Side-chain choices for a minibinder against a Paenibacillus serine/threonine kinase

The site on this Paenibacillus serine/threonine protein kinase mixes hydrophobic side chains with charged and polar ones, spread over helices and loops. A binder has to cover that surface while compensating any polar groups it takes out of water. Nothing here is measured in a lab: the structures are computed, and each effect is a model's judgment of the interface.

The target sequence is: MKEYRLPEHAVKIGSGQQGTVYRIAADRCVKLYAKARYAELECEAYCRAEGSPILPDLYEAGADYIIMEYLDGETMQSRLRRTGRLTREDAAQILDTLDEMKKRKFARIDIALFHLFFYRGGKMKIIDLVHAYSQYCAVPIVLTEGLRRMNLLESFLEHVEALDSKRLRDWDELIKRSG

The 64-residue starting binder is: DEARILYAYLDFIDDNAGAGSTLRSLAKAFRAEIKEEGVDISDEDFETIIFLGKYYYPGSPLSQ

Backbone model:
């Protein structure tokens, strides 16, 4: 039996292996999990990273759901598909997001382009923290694979070299060790 | 799309990796499971998830 009851006006906005997300108000969505373990992991991640500017607000957590801020901004994936370009400013925002994840001691320093949202005030926010502390990766490989598929990886790496050349060297070292 | 498939595979790794798993055997199991759900990935995408799994497979140099 689910502890959460969807309102009649709820609109499905996504589904996947973890569960299903519904928009339930202008500023709220609910994620209904396929497994209680996912709910526990994501709720713990919100608690561990509490106060981070890249997280949506978390309004409620139950045994198999959370209610969180609905992010209605464009995703980085959508912006890049629309423009066909990745600017120096886009790269800086991605690096700042990865830095914030490091500051919050995420085990997974990686993000999918469709989980990275433009937010008001020139800021970024992310979603999907289920594995933020349970999967370990120091190289943003899902991010770079997404960029490679869009033919934007080379542009991104050129911007990263200009913004933070040590970052590229660090990523290269980790890639060498993995393979 | 491939990025979403990779992301789903990361959840699969977390649920299914264990003693005796290899990167290839785990990717084969995932491919079989999603094919039963109507998703048939290319051989290129299959090799891509194996490659990216190196970074997320338990026991990887990057996993601790």
């Amino acid at each position: 039996m689910k502890e959460y009851r969807l309102p009649e006006h709820a609109v499905k906005i996504g589904s996947g292996q973890q569960g299903t997300v519904y928009r339930i108000a202008a500023d709220r969505c609910v994620k209904l999990y396929a497994k209680a373990r996912y709910a526990e992991l994501e709720c713990e991640a919100y608690c561990r990273a509490e106060g981070s500017p890249i997280l949506p607000d978390l309004y409620e957590a139950g045994a198999d759901y959370i209610i969180m801020e609905y992010l209605d901004g464009e995703t980085m994936q959508s912006r890049l598909r629309r423009t066909g370009r990745l600017t120096r400013e886009d790269a800086a925002q991605i690096l700042d997001t990865l830095d914030e994840m490091k500051k919050r001691k995420f085990a997974r320093i990686d993000i999918a382009l469709f989980h990275l949202f433009f937010y008001r005030g020139g800021k970024m926010k992310i979603i999907d923290l289920v594995h933020a502390y349970s999967q370990y990766c120091a190289v943003p490989i899902v991010l770079t694979e997404g960029l490679r598929r869009m033919n934007l990886l080379e542009s991104f790496l050129e911007h990263v070299e200009a913004l933070d050349s040590k970052r590229l060297r660090d990523w290269d070292e980790l890639i060498k060790r993995s393979g | 799309d491939e990025a979403r498939i990779l992301y789903a595979y990361l959840d699969f790794i977390d649920d299914n990796a264990g003693a005796g798993s290899t990167l290839r055997s785990l990717a084969k199991a995932f491919r079989a499971e999603i094919k039963e759900e109507g998703v048939d990935i290319s051989d290129e995408d299959f090799e891509t998830i194996i490659f990216l799994g190196k970074y997320y497979y338990p026991g990887s140099p990057l996993s601790q």

The binder faces the target mainly with helices 1 and 3. Each mutant is made from the working design, meaning the best one so far.

Y55T, in helix 3, has a negative predicted effect. Binder Tyr55 lies against target Ile141 and Ser178, and with threonine there the model cannot place the binder reliably. A short, branched side chain probably fails to cover the surface that the ring reaches. Tyrosine stays.

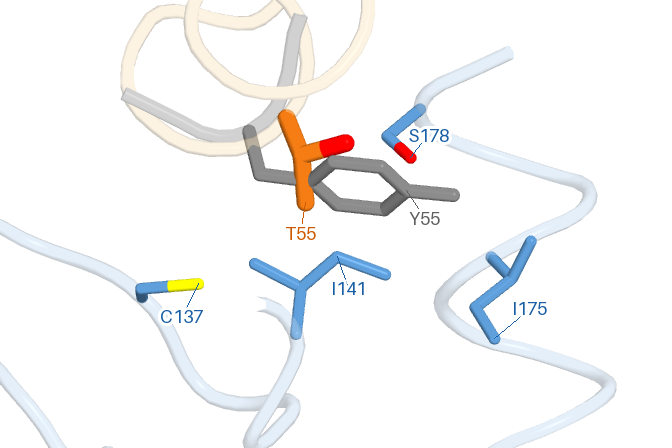
Y55T near target Cys137, Ile141, Ile175 and Ser178, with the old side chain gray, the new one orange and target residues blue. In every panel, a dashed line is a polar contact in that particular model; the text counts only contacts that most of the models share.

L10E with D11P, both in helix 1, sharply reduces predicted binding. Binder Leu10 has a backbone hydrogen bond with target Gln135, while binder Asp11 hydrogen bonds to target Gln18 and His131. The mutant has no dependable bound arrangement. Proline removes the carboxylate and tends to break helices, but the glutamate may share the blame. Neither is kept.

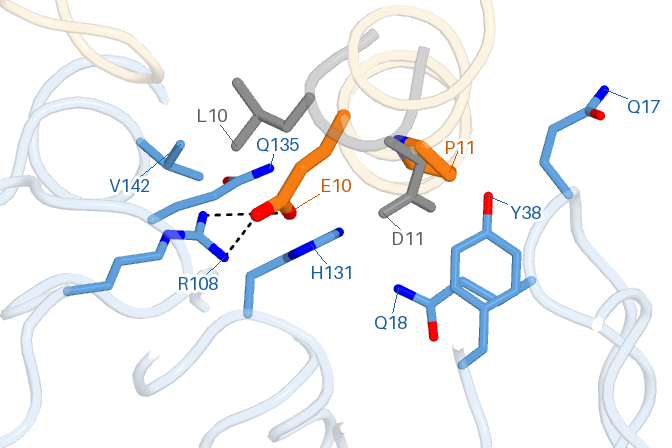
L10E and D11P with target Gln17, Gln18, His131 and Gln135 among their neighbors.

With L52R in helix 3, predicted binding is reduced. Binder Leu52 rests on target Ile141 and Glu145. Arginine could in principle pair with that glutamate, but no trustworthy complex emerges, which suggests that nonpolar packing matters more here than an opposite charge. The replacement is dropped.

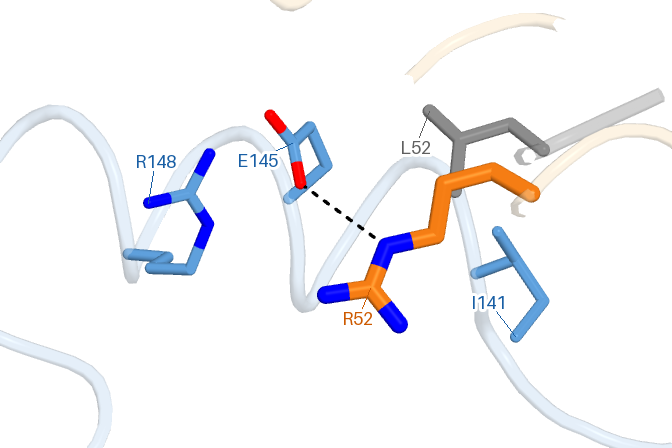
L52R beside target Ile141, Glu145 and Arg148.

A3R, near the start of helix 1, has a strongly negative predicted effect. The methyl group of binder Ala3 sits against target Phe114, and the arginine mutant's placement is uncertain. Alanine may let the helix approach more closely than a long, charged side chain allows, and it remains in place.

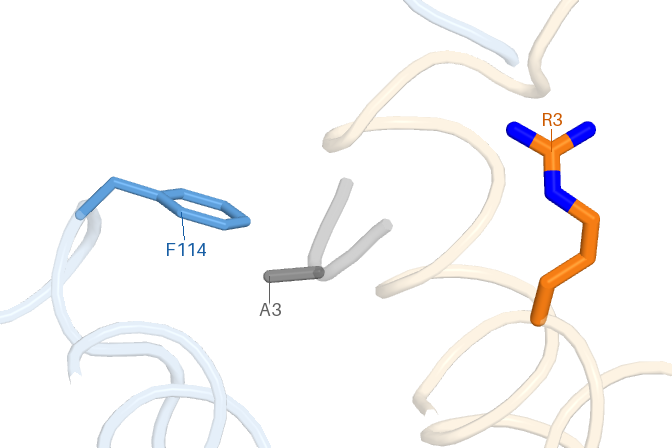
A3R laid onto the earlier design's pose, next to target Phe114.

Combining R4Q in helix 1 with L52K greatly reduces predicted binding. Binder Arg4 normally leans on target Phe114, and binder Leu52 on target Ile141 and Glu145. The model finds no convincing fit once both change. A penalty for lysine would agree with L52R, although the two replacements cannot be separated. Both are discarded.

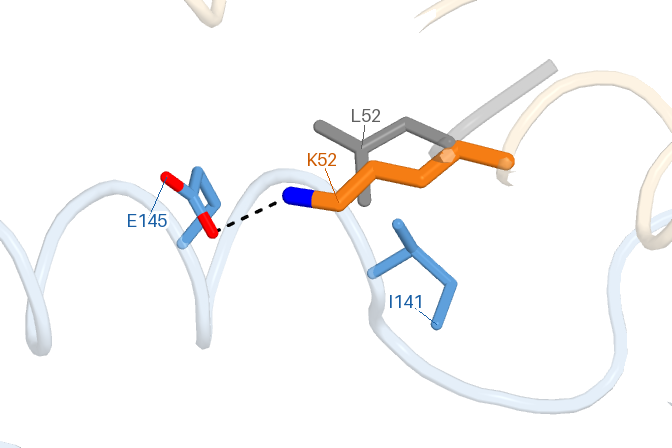
L52K alongside target Ile141 and Glu145.

For L10Y in helix 1, the predicted effect is negative. Binder Leu10 bonds to target Gln135 through its backbone, which tyrosine could also do, yet the mutant's position on the target becomes doubtful. That contact does not explain the loss, though the larger ring may be hard to accommodate. Leucine is retained.

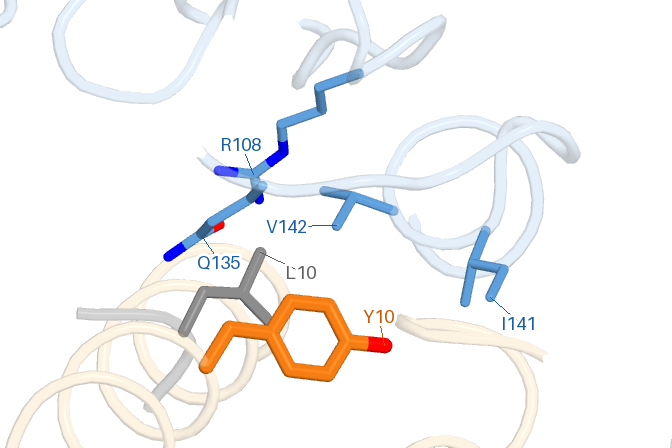
L10Y among target Arg108, Gln135, Ile141 and Val142.

Y55F greatly improves predicted binding. The ring still lies on target Ile141, though the contact with target Ser178 drops out in this model. Elsewhere, binder Asp11 adds a hydrogen bond to target Gln17 and a contact with target Tyr38, and binder Thr48 hydrogen bonds to target Arg149. In exchange, binder Leu6, Tyr7 and Asp15 loosen from target Val142, Arg108 and Tyr38, respectively.

Phenylalanine is tyrosine without the hydroxyl. Read alongside Y55T, the result suggests that this hydrophobic patch suits a ring but offers little in return for stripping water from a hydroxyl. Phe55 enters the working design.

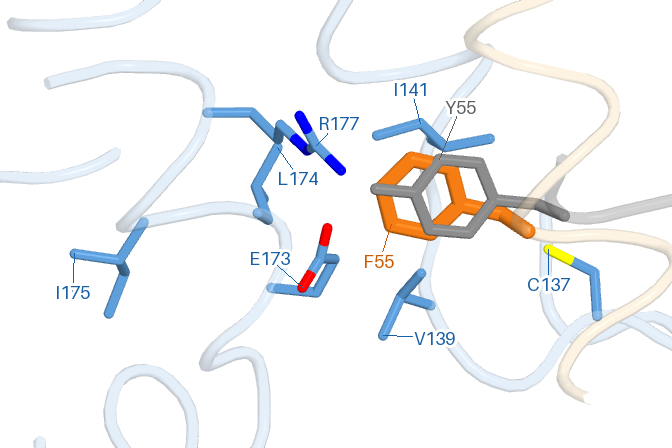
Y55F surrounded by target Cys137, Val139, Ile141, Leu174 and Ile175.

E2I in helix 1 together with L52M in helix 3 has a positive predicted effect. Binder Ile2 gives up the glutamate's salt bridge to target Arg149 but still rests against that residue. Binder Met52 keeps the leucine's contacts with target Ile141 and Glu145 and extends to Val142. Binder Tyr56 also settles against target Ile141, while binder Thr48 loses its hydrogen bond to target Arg149.

Flexible methionine may follow this surface better than leucine does. Removing binder Glu2 might also ease repulsion from target Glu145, which lies near it in the starting complex. Neither replacement is tested alone, so the credit goes to the pair, and both are carried forward.

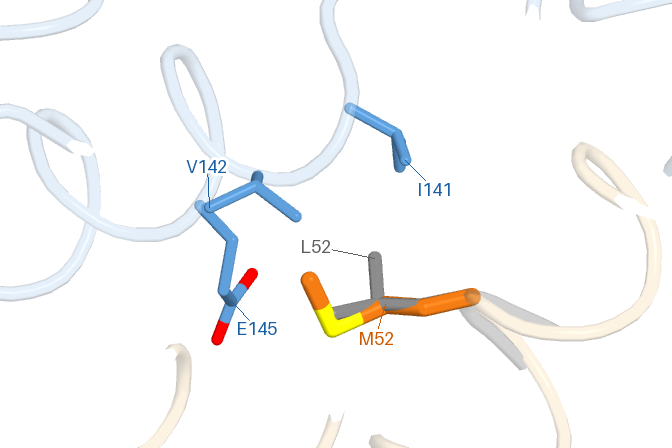
L52M with target Ile141, Val142 and Glu145.

When A8Y in helix 1 is paired with F51L in helix 3, predicted binding is reduced. Binder Ala8 only grazes target Gln17, and tyrosine makes fuller contact with it. Binder Phe51 has a marginal contact with target Ile141, whereas leucine has no consistent partner on the target. The phenylalanine might support the binder's own fold, but the contacts do not show which change is responsible. Neither is adopted.

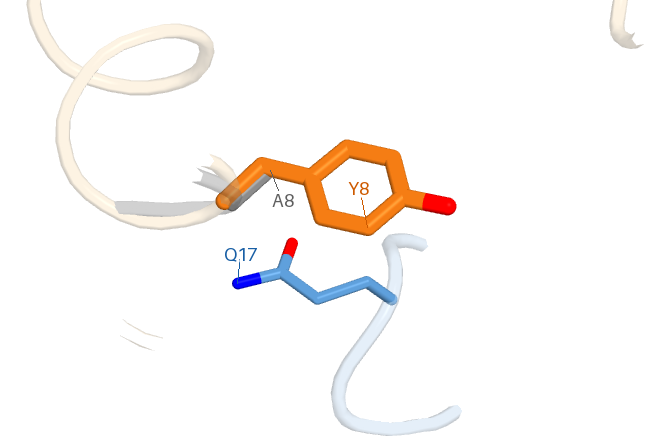
A8Y next to target Gln17.

A8K leaves predicted binding essentially unchanged. The lysine lies along target Gln17, which alanine hardly reaches. An added contact need not be worth much, perhaps because a flexible side chain gives up freedom to make it. The working design keeps Ala8.

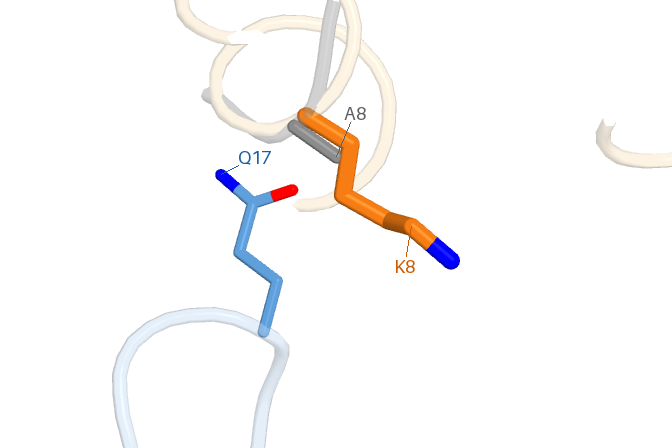
A8K beside target Gln17.

The predicted effect of D15E, further along helix 1, is about neutral. Glutamate preserves the salt bridge that binder Asp15 makes with target Lys35 and adds a hydrogen bond to target Tyr38. Either acid appears able to serve the lysine, and the extra bond may simply replace one to water. Aspartate stays.

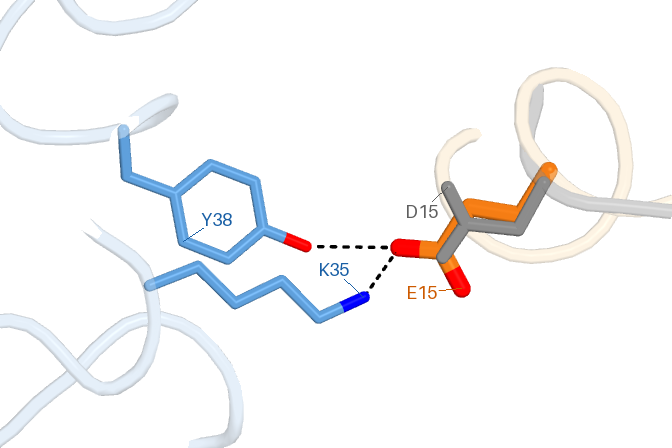
D15E near target Lys35 and Tyr38.

With L6F in helix 1, predicted binding is improved. In the working design, binder Leu6 only brushes target Val142, whereas phenylalanine sits firmly against it. Binder Tyr56 also gains packing against target Asp110. The larger nonpolar side chain probably fills a gap over the valine, and Phe6 joins the working design.

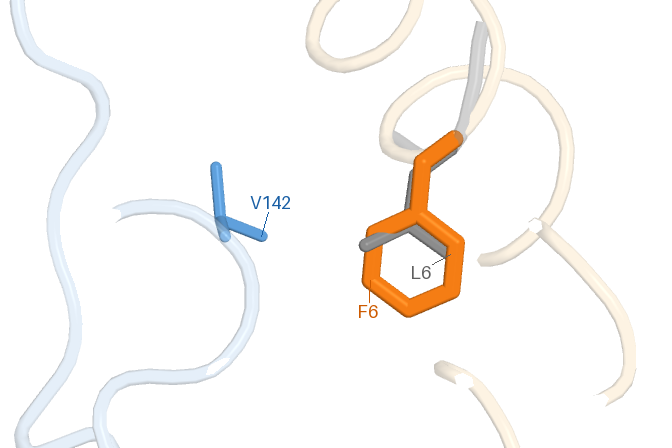
L6F alongside target Val142.

I2K in helix 1 plus K54L in helix 3 has a strongly negative predicted effect. Beforehand, binder Ile2 leans on target Arg149 and binder Lys54 scarcely meets target Ser178. Afterwards, the model cannot settle on a complex. A lysine at position 2 could be repelled by the arginine, and leucine at 54 may leave a greasy side chain facing water, but their shares are unknown. Both are dropped.

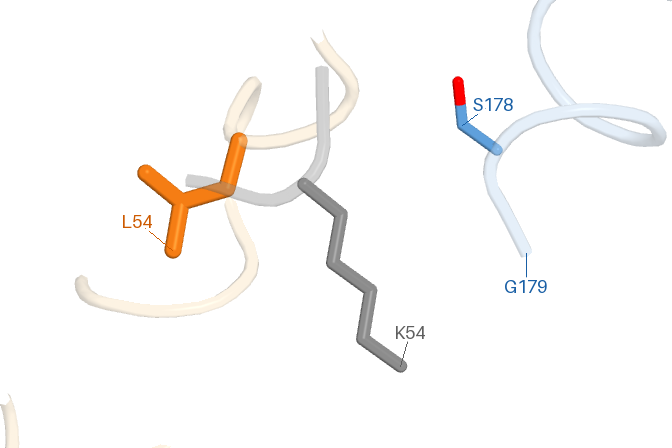
K54L laid onto the earlier design's pose, near target Ser178 and Gly179.

M52W reduces predicted binding by a wide margin. Tryptophan touches the same target residues as methionine, namely Ile141, Val142 and Glu145, so the losses appear elsewhere. Binder Glu44 loses its salt bridge with target Arg148, binder Thr48 leaves target Glu145, and binder Tyr56 no longer presses against target Asp110. The bulky, rigid ring plausibly props helix 3 away from the surface. Methionine remains.

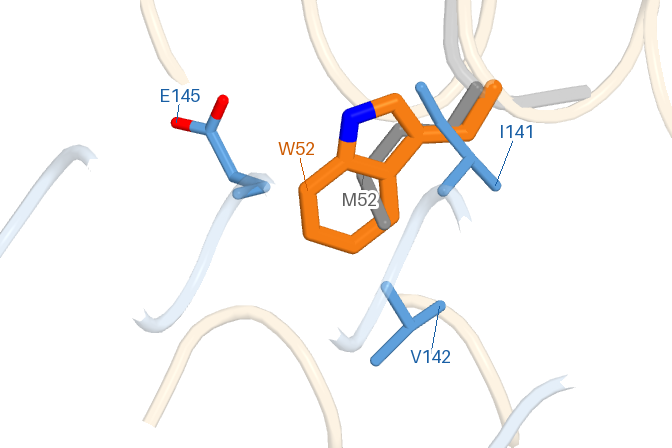
M52W against target Ile141, Val142 and Glu145.

For L10T combined with M52W, the predicted effect is negative. Threonine turns the packing of binder Leu10 on target Gln135 into a hydrogen bond, and binder Asp14 bonds to that glutamine too. Tryptophan again keeps the methionine's partners, while binder Glu44 and Thr48 again lose target Arg148 and Glu145. The hydrogen bond from binder Asp1 to target Gln77 also goes. The drop is smaller than with M52W alone, so threonine may compensate in part, but it is not tested without the tryptophan. Neither replacement is kept.

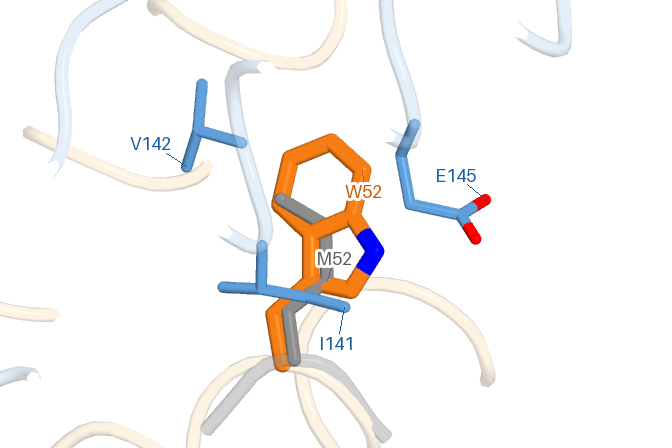
M52W in the double mutant, with target Ile141, Val142 and Glu145.

The best design overall carries E2I, L6F, L52M and Y55F. Its predicted binding is greatly improved over the start, and the model places it on the target with confidence. Its sequence is: DIARIFYAYLDFIDDNAGAGSTLRSLAKAFRAEIKEEGVDISDEDFETIIFMGKFYYPGSPLSQ

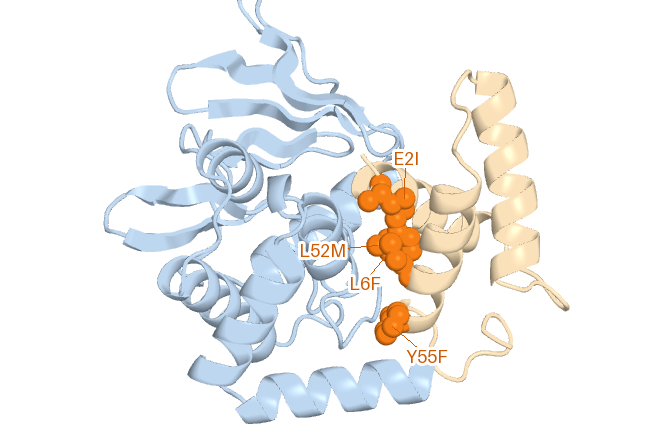
The whole final complex, with the target pale blue, the binder pale orange and the side chains that differ from the start as orange spheres.

The predictions favor well-fitted nonpolar side chains over target Ile141 and Val142. On the binder, that means a ring without a hydroxyl at 55, phenylalanine at 6, and a flexible, medium-sized hydrophobe at 52, where methionine is favored in combination with isoleucine at 2. Binder Tyr7 and Tyr56 extend this packing and hydrogen bond to the target's Ala112 backbone and Asp110, respectively, while small Ala3 fits against target Phe114.

Around that center, the modelled interface uses acidic side chains. Binder Asp11 hydrogen bonds to target Gln17, Gln18 and His131, either acid at 15 pairs with target Lys35, and binder Glu44 and Asp45 pair with target Arg148 and Arg149. The predictions disfavor arginine at 3, tyrosine at 10, threonine at 55, and either positive charge or tryptophan's bulk at 52. Proline at 11 and lysine at 2 also look worth avoiding, although the evidence against each comes only from a double mutant.